Side-chain swaps in a minibinder against a bacterial TIGR03067 protein

The target is a bacterial protein containing a TIGR03067 domain. Its site spans a short helix, several strands and neighbouring loops, mixing hydrophobic and charged side chains. All structures and binding effects here are computed, not measured.

Target sequence: MLQRLALGALLLFAGIQVSNAEDATKAELKKLEGTWQLVSAVTDGKAAAEDFVAKVQVIIKDGKHSVKIDGETAVKEIPVAVDPSTDPKSTTDTLPDGQTILGIYELEGDKLTSCVAKPGQARPKAFAAEAGSGLTLRVFRRVRD

Starting binder, 63 residues: MSDFDKALKAFINILKELDLRTGPTREEIRALVKKYLPNESEELIDETLEFFLDNQPVVISDQ

Predicted structure:
Amino acid sequence: MLQRLALGALLLFAGIQVSNAEDATKAELKKLEGTWQLVSAVTDGKAAAEDFVAKVQVIIKDGKHSVKIDGETAVKEIPVAVDPSTDPKSTTDTLPDGQTILGIYELEGDKLTSCVAKPGQARPKAFAAEAGSGLTLRVFRRVRD
Amino acid sequence: MSDFDKALKAFINILKELDLRTGPTREEIRALVKKYLPNESEELIDETLEFFLDNQPVVISDQ
Repeated sequence: MLQRLALGALLLFAGIQVSNAEDATKAELKKLEGTWQLVSAVTDGKAAAEDFVAKVQVIIKDGKHSVKIDGETAVKEIPVAVDPSTDPKSTTDTLPDGQTILGIYELEGDKLTSCVAKPGQARPKAFAAEAGSGLTLRVFRRVRD
Repeated sequence: MSDFDKALKAFINILKELDLRTGPTREEIRALVKKYLPNESEELIDETLEFFLDNQPVVISDQ
């Protein structure tokens, strides 16, 4: 509303606010770009087997992610929607039926931690996936070539 | 080929074919497991299905 209706008089002010939020999101997506090796995954209190985890990589590029398993691309170019202005930083994936998958993440250099809820469930409040929670906690390390 | 290797290959092929964002049913996923593990025991099919259900949310999220 403010950006569209006040273009003449408030253009610089509205432009600054929109540009800052949009720039922060674009900058965050750029930081997330790379190849990420899965180190651990816990779903609802159950740890994924280490030999499976070792075979999973996620590639983030151009605002999209792909999943490789055992060297094969199994999931291709799913959009990444992040909000770096929240604490913890958050994700939202909207399914075709309108349900959402809500998550939080933390990027610390070459370590990416993610916790996501099942479709339609509330956003996680902490990086944990205890039995009964329905949450999935994943830890990744950036692959450097 | 080990049972784990067979299950993993089936898992990958199911993910390539199936758009999990469409919300497939357990029975639809089981049918795909049988498609990719033809002539395997019902026990391996059931184990592969449970492996898929336990791990599929792990690989399709926006990590």

At the start, the binder's first helix lies against target Asp51, Phe52, Lys55, Ile69, Asp70, Glu72 and Ala74, and its third helix also meets target Phe52. Each mutant makes one swap in the best design so far and is compared with that design.

Does leucine in place of Ile12, in the binder's first helix, cost any binding? Prediction: yes, a great deal. Ile12 packs against target Ile69 and Glu72, whereas the mutant finds no reliable pose. The two side chains are isomers, so shape probably matters here as well as hydrophobicity.

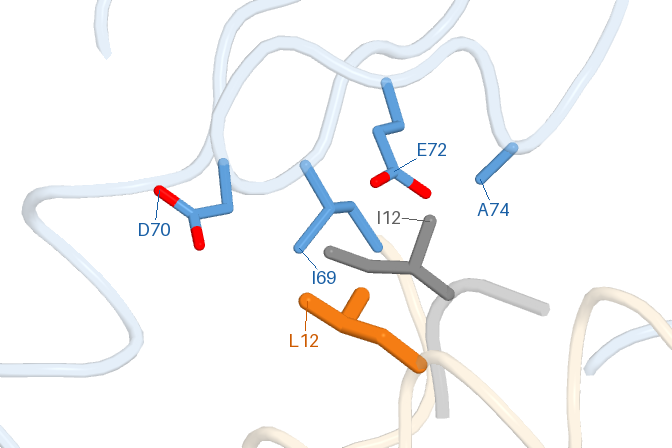
Leucine (orange) in place of Ile12 (gray), with target Ile69, Asp70, Glu72 and Ala74 (blue). The close-ups each come from a single predicted structure, whose polar contacts are dashed; the description keeps to bonds found in a majority of the models.

Is histidine in place of binder Ile12 tolerated without loss of affinity? Prediction: no, affinity falls sharply. Again the model cannot place the binder with confidence. A flat, polar ring is probably a poor substitute for a branched hydrocarbon against target Ile69.

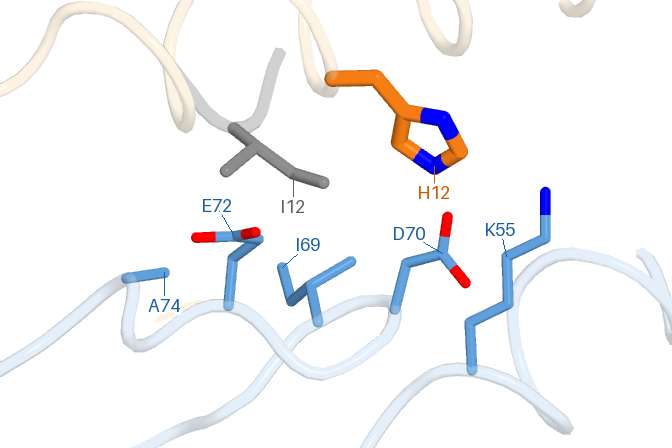
Histidine in place of Ile12, with target Lys55, Ile69, Asp70, Glu72 and Ala74.

Does isoleucine in place of Phe4, early in the first helix, make this a weaker binder? Prediction: yes, weaker. The phenylalanine rests against target Asp51, and with isoleucine the pose becomes uncertain. Branching next to the backbone may suit this spot poorly, though no contact shows it.

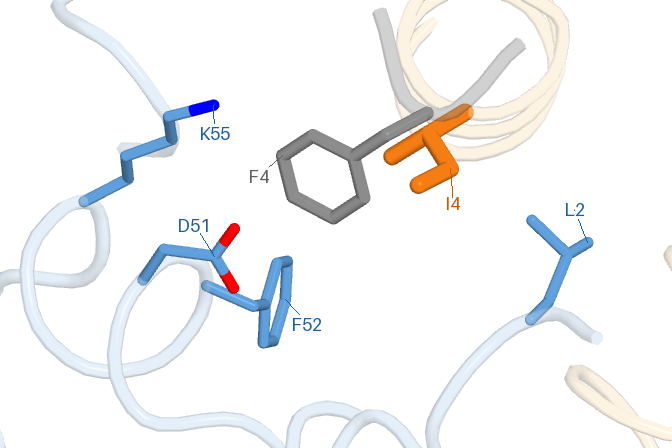
Isoleucine in place of Phe4, with target Asp51, Phe52 and Lys55.

Does tyrosine in place of binder Phe4 strengthen, weaken or preserve binding? Prediction: it preserves it, by this estimate. Packing against target Asp51 gives way to light contact with Asp51, Phe52 and Lys55. The added hydroxyl seems to offer no advantage, and Phe4 stays.

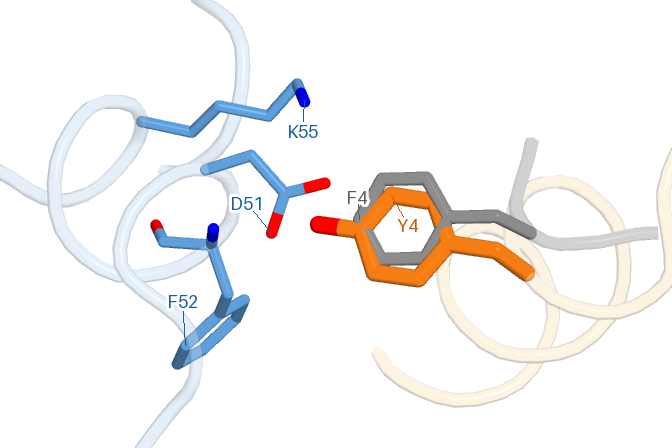
Tyrosine in place of Phe4, with target Asp51, Phe52 and Lys55.

Good or bad for binding: tyrosine in place of Asp62, in the binder's C-terminal tail? Prediction: good. The aspartate has no lasting contact, while the tyrosine grazes target Lys118. Elsewhere, binder Arg21 gains a salt bridge to target Asp93. So faint a touch hardly explains the gain, which may be indirect. This mutant becomes the best design so far.

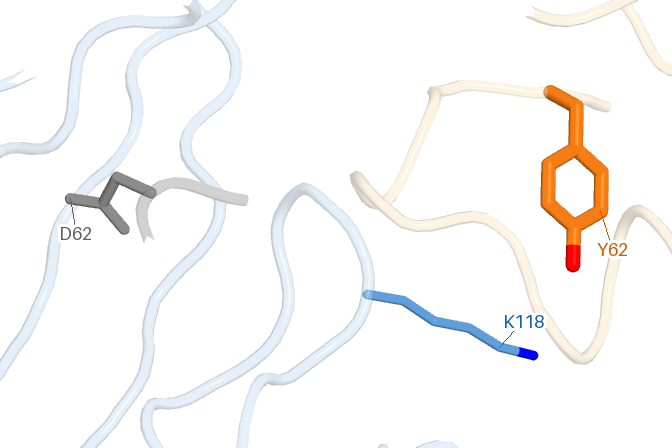
Tyrosine in place of Asp62 near target Lys118, with the old binder laid onto the new pose.

Does tyrosine in place of Asp54, in the binder's third helix, cost any binding? Prediction: yes, binding is lost. Asp54 makes a salt bridge to target Lys46 and a backbone hydrogen bond to target Thr43. Tyrosine merely packs against Lys46, and binder Val59 leaves target Pro119. A neutral ring apparently cannot replace the charge pairing.

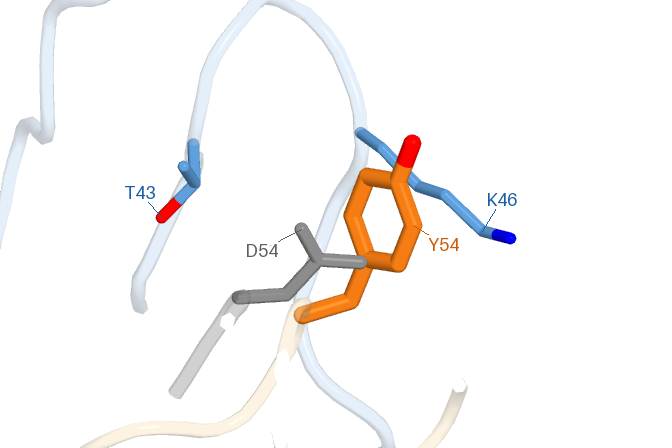
Tyrosine in place of Asp54, with target Thr43 and Lys46.

Is alanine in place of Leu8, in the binder's first helix, tolerated? Prediction: no, much affinity is lost. Leu8 lies against target Phe52 and Lys55, and no dependable pose emerges without it. A methyl group is probably too short to cover that surface.

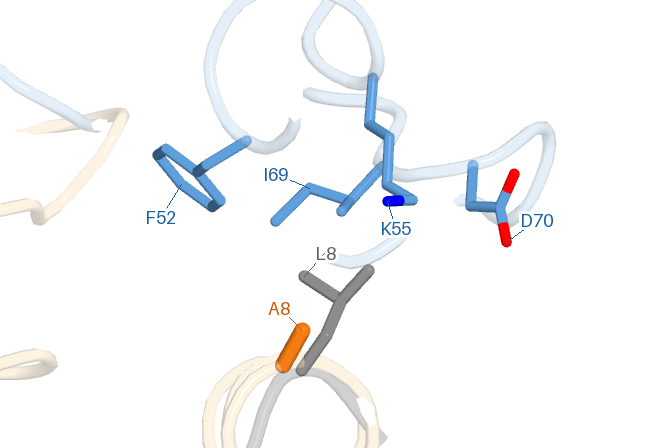
Alanine in place of Leu8, with target Phe52, Lys55, Ile69 and Asp70.

Does glutamate in place of Leu8 make this a weaker binder? Prediction: yes, far weaker. Glutamate could in principle pair with target Lys55, but the binder fails to settle into a pose. Together with alanine, this suggests that the spot beside target Phe52 needs hydrophobic bulk.

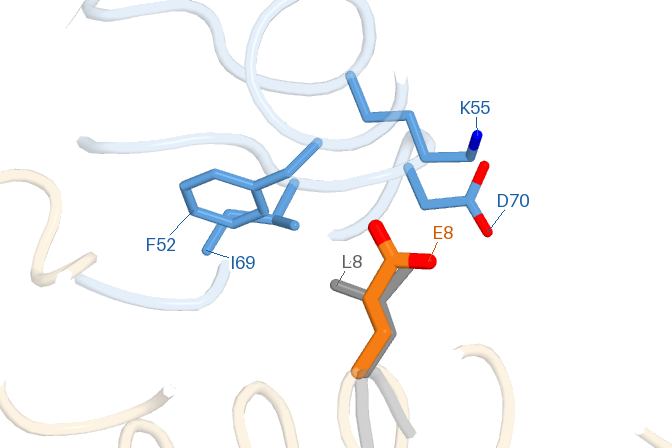
Glutamate in place of Leu8, laid onto the earlier pose, with target Phe52, Lys55, Ile69 and Asp70.

By best estimate, does tyrosine in place of Ser61, in the binder's tail, strengthen, weaken or preserve binding? Prediction: it strengthens it greatly. Serine only brushes target Gln99 and Pro119, whereas tyrosine packs against Pro119, a favorable pairing for an aromatic ring.

The pose also shifts. Binder Leu8 reaches target Ile69, binder Leu20 meets target Pro96, and binder Thr22 hydrogen bonds to target Gln99. Binder Phe4 leaves target Phe52, and binder Arg21 releases target Asp93 and Thr94. The gain may reflect this whole rearrangement. The mutant, carrying Tyr61 and Tyr62, becomes the best design so far.

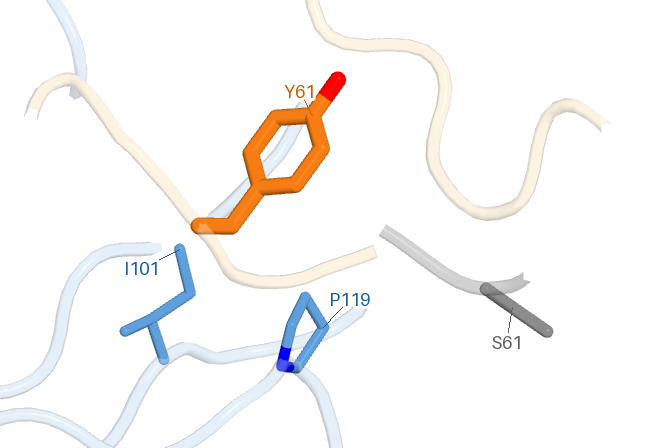
Tyrosine in place of Ser61, with target Ile101 and Pro119 and the old binder laid onto the new pose.

Good or bad for binding: glutamate in place of Leu15, in the binder's first helix? Prediction: very bad. Both side chains pack against target Ala74, but glutamate brings a charge to a nonpolar spot, which may be why the pose moves. Binder Arg21 gains target Ile78, Asp93 and Leu95, while binder Leu8 loses target Ile69 and binder Leu20 loses target Ile78 and Pro96.

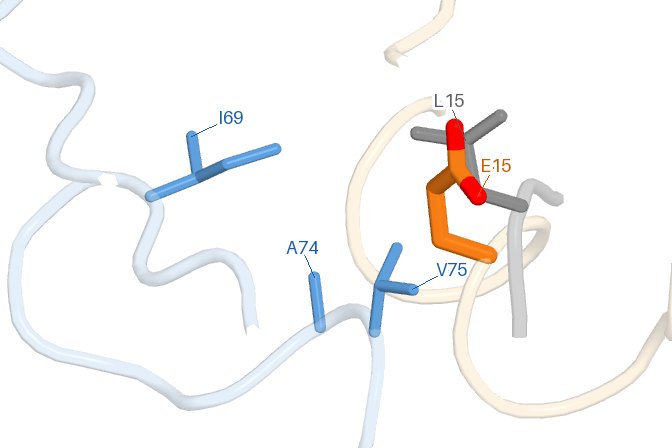
Glutamate in place of Leu15, with target Ile69, Ala74 and Val75.

Does aspartate in place of Asn13, also in the first helix, cost any binding? Prediction: no, binding holds. Asn13 has no persistent target contact. Aspartate brings a like charge near target Glu72, but water may screen the repulsion. The swap is not kept.

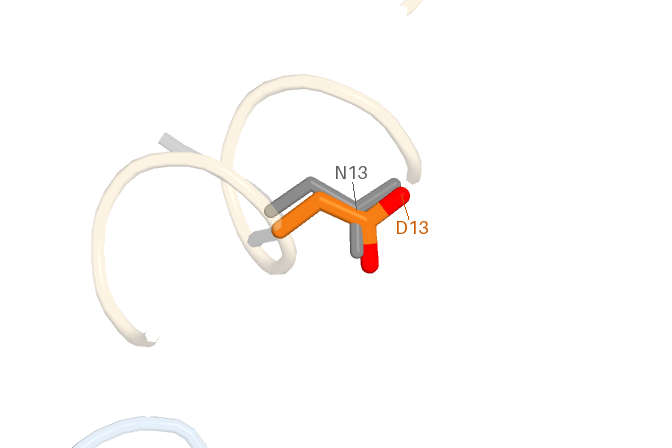
Aspartate in place of Asn13, with no target residue close enough to be drawn.

Is asparagine in place of binder Tyr62 tolerated without loss of affinity? Prediction: no, the loss is large. Tyr62 has no stable contact in the current pose, and asparagine adds a hydrogen bond to target Gln99. However, the binder shifts: its Leu8, Leu20 and Thr22 lose target Ile69, Pro96 and Gln99, respectively, despite new contacts with target Thr43, Phe52 and Val75. Tyrosine may help position the tail, but its own contacts do not show how.

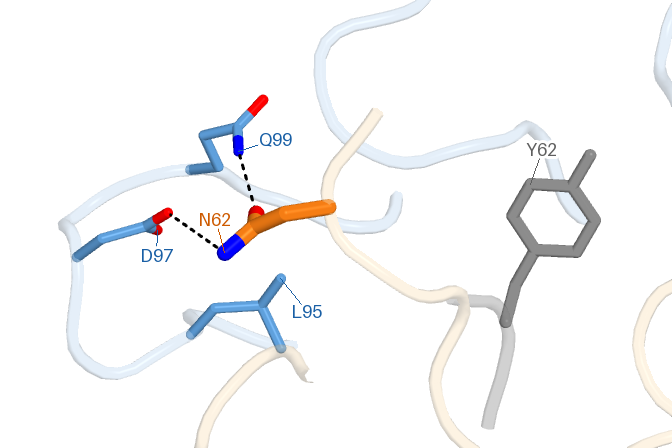
Asparagine in place of Tyr62, with target Leu95, Asp97 and Gln99 and the old binder laid onto the new pose.

Does phenylalanine in place of Ile12 make this a weaker binder? Prediction: yes, much weaker. Packing against target Ile69 and Glu72 gives way to an unresolved pose. As with leucine and histidine, the likely reason is a close fit to isoleucine's shape.

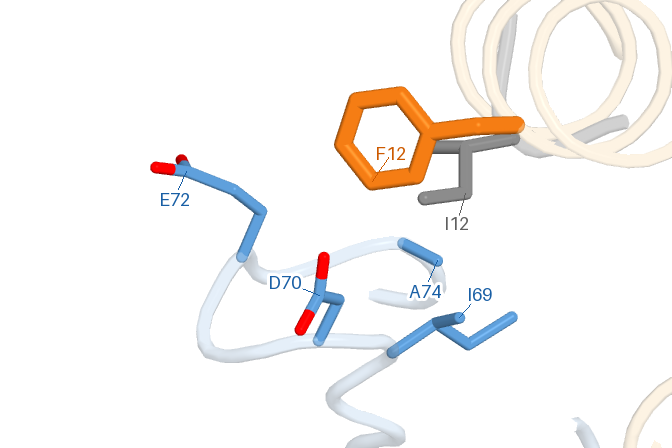
Phenylalanine in place of Ile12, with target Ile69, Asp70, Glu72 and Ala74.

Does proline in place of Ile60, in the binder's tail, strengthen, weaken or preserve binding? Prediction: it weakens it severely. Ile60 packs against target Ile78 and Ile101, while proline just skims target Arg138. The pose moves, and new hydrogen bonds and a salt bridge elsewhere do not offset the loss of packing by binder Leu8 and Leu20. Proline both shortens the hydrophobic reach and constrains the backbone, and either could be responsible.

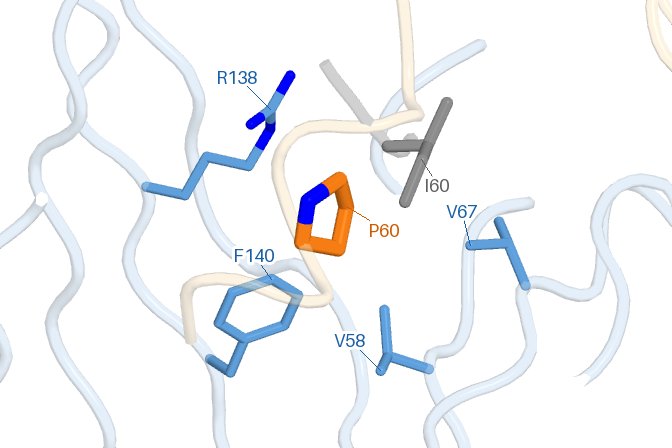
Proline in place of Ile60, with target Val58, Val67, Arg138 and Phe140 and the old binder laid onto the new pose.

Good or bad for binding: alanine in place of binder Phe4? Prediction: neither. The contact with target Asp51 disappears, as does the packing of binder Leu8 on target Ile69 and binder Tyr61 on target Pro119. The ring therefore seems dispensable, and the earlier loss with isoleucine probably has a cause other than its removal. Phe4 is retained.

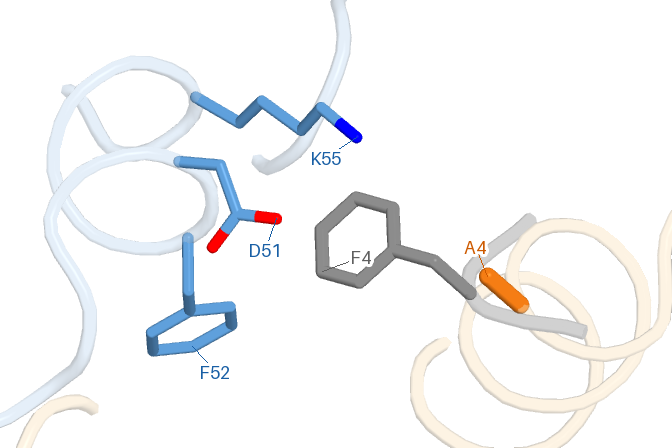
Alanine in place of Phe4, with target Asp51, Phe52 and Lys55.

Does phenylalanine in place of binder Tyr61 cost any binding? Prediction: yes, a large amount. The ring leaves target Pro119 for target Leu32, Val80, Val82 and Tyr105. In the shifted pose, binder Phe4 regains target Phe52, but binder Leu20 and Thr22 lose their partners. Tyrosine's hydroxyl may keep the ring out of that more hydrophobic patch, although no hydrogen bond from it is seen.

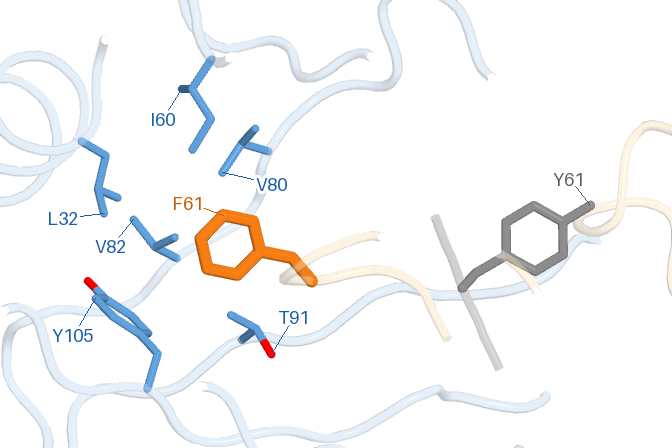
Phenylalanine in place of Tyr61, with target Leu32, Val80, Val82 and Tyr105 and the old binder laid onto the new pose.

Is leucine in place of Lys16, in the binder's first helix, tolerated? Prediction: yes, with affinity about unchanged. A salt bridge to target Glu72 is traded for packing against target Ala74. Either the bridge contributes little or the new packing compensates. Lys16 stays.

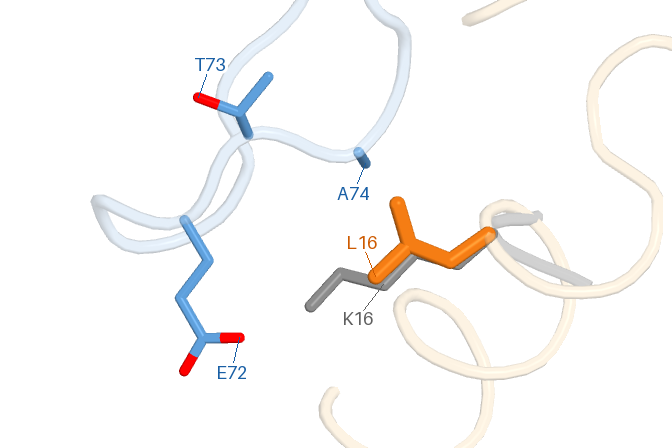
Leucine in place of Lys16, with target Glu72, Thr73 and Ala74.

Does phenylalanine in place of Leu20, in the loop after the first helix, make this a weaker binder? Prediction: yes, weaker. Leucine sits against target Ile78 and Pro96, but the ring, perhaps too bulky there, moves to target Val75. The pose shifts and binder Arg21 takes up target Leu95 and Pro96, while binder Thr22, Pro57 and Val58 lose target Gln99, Thr43 and Phe52, respectively.

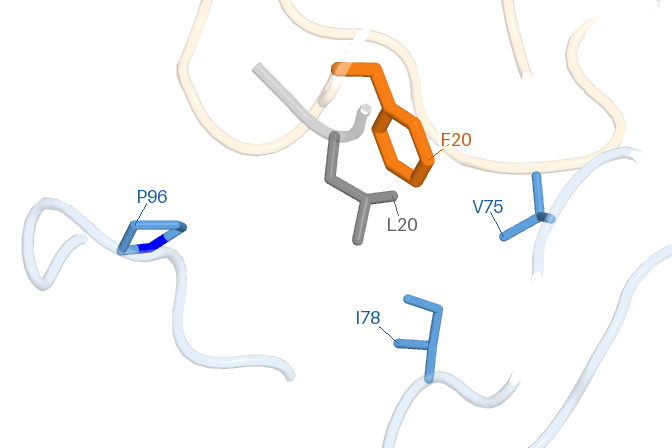
Phenylalanine in place of Leu20, with target Val75, Ile78 and Pro96.

The best design overall has tyrosines in place of Ser61 and Asp62. It is predicted to bind far better than the start, with a confidently modelled interface.

Final binder: MSDFDKALKAFINILKELDLRTGPTREEIRALVKKYLPNESEELIDETLEFFLDNQPVVIYYQ

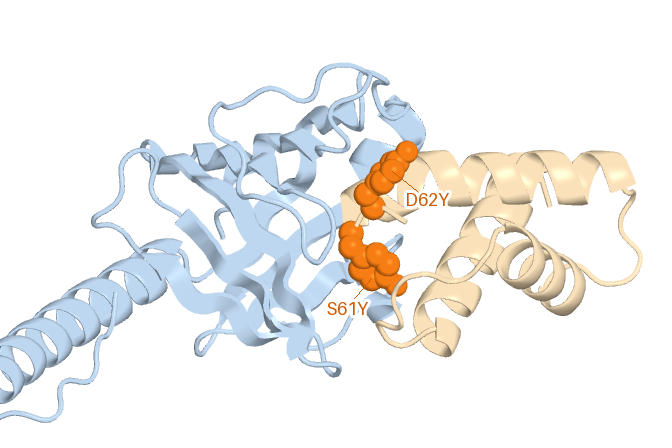
The final complex, with the target pale blue, the binder pale orange and the changed side chains as orange spheres.

For this target, the predictions favor well-fitted hydrophobic side chains along the binder's first helix: Leu8 against target Phe52 and Lys55, Ile12 against target Ile69, and Leu15 against target Ala74. They also favor binder Leu20 and Ile60 around target Ile78, binder Asp54 paired with target Lys46, and tyrosines at binder positions 61 and 62, the first beside target Pro119. Binder Phe11, Phe51, Val58 and Val59 add hydrophobic packing but remain untested.

Binder positions 4, 13 and 16 look more forgiving, apart from isoleucine at 4. The predictions argue against negative charge at 8 or 15, shrinking 8, reshaping 12, phenylalanine at 20 or 61, tyrosine at 54, proline at 60 and asparagine at 62. They favor keeping the overall packing intact over gaining a polar contact that comes with a displaced binder.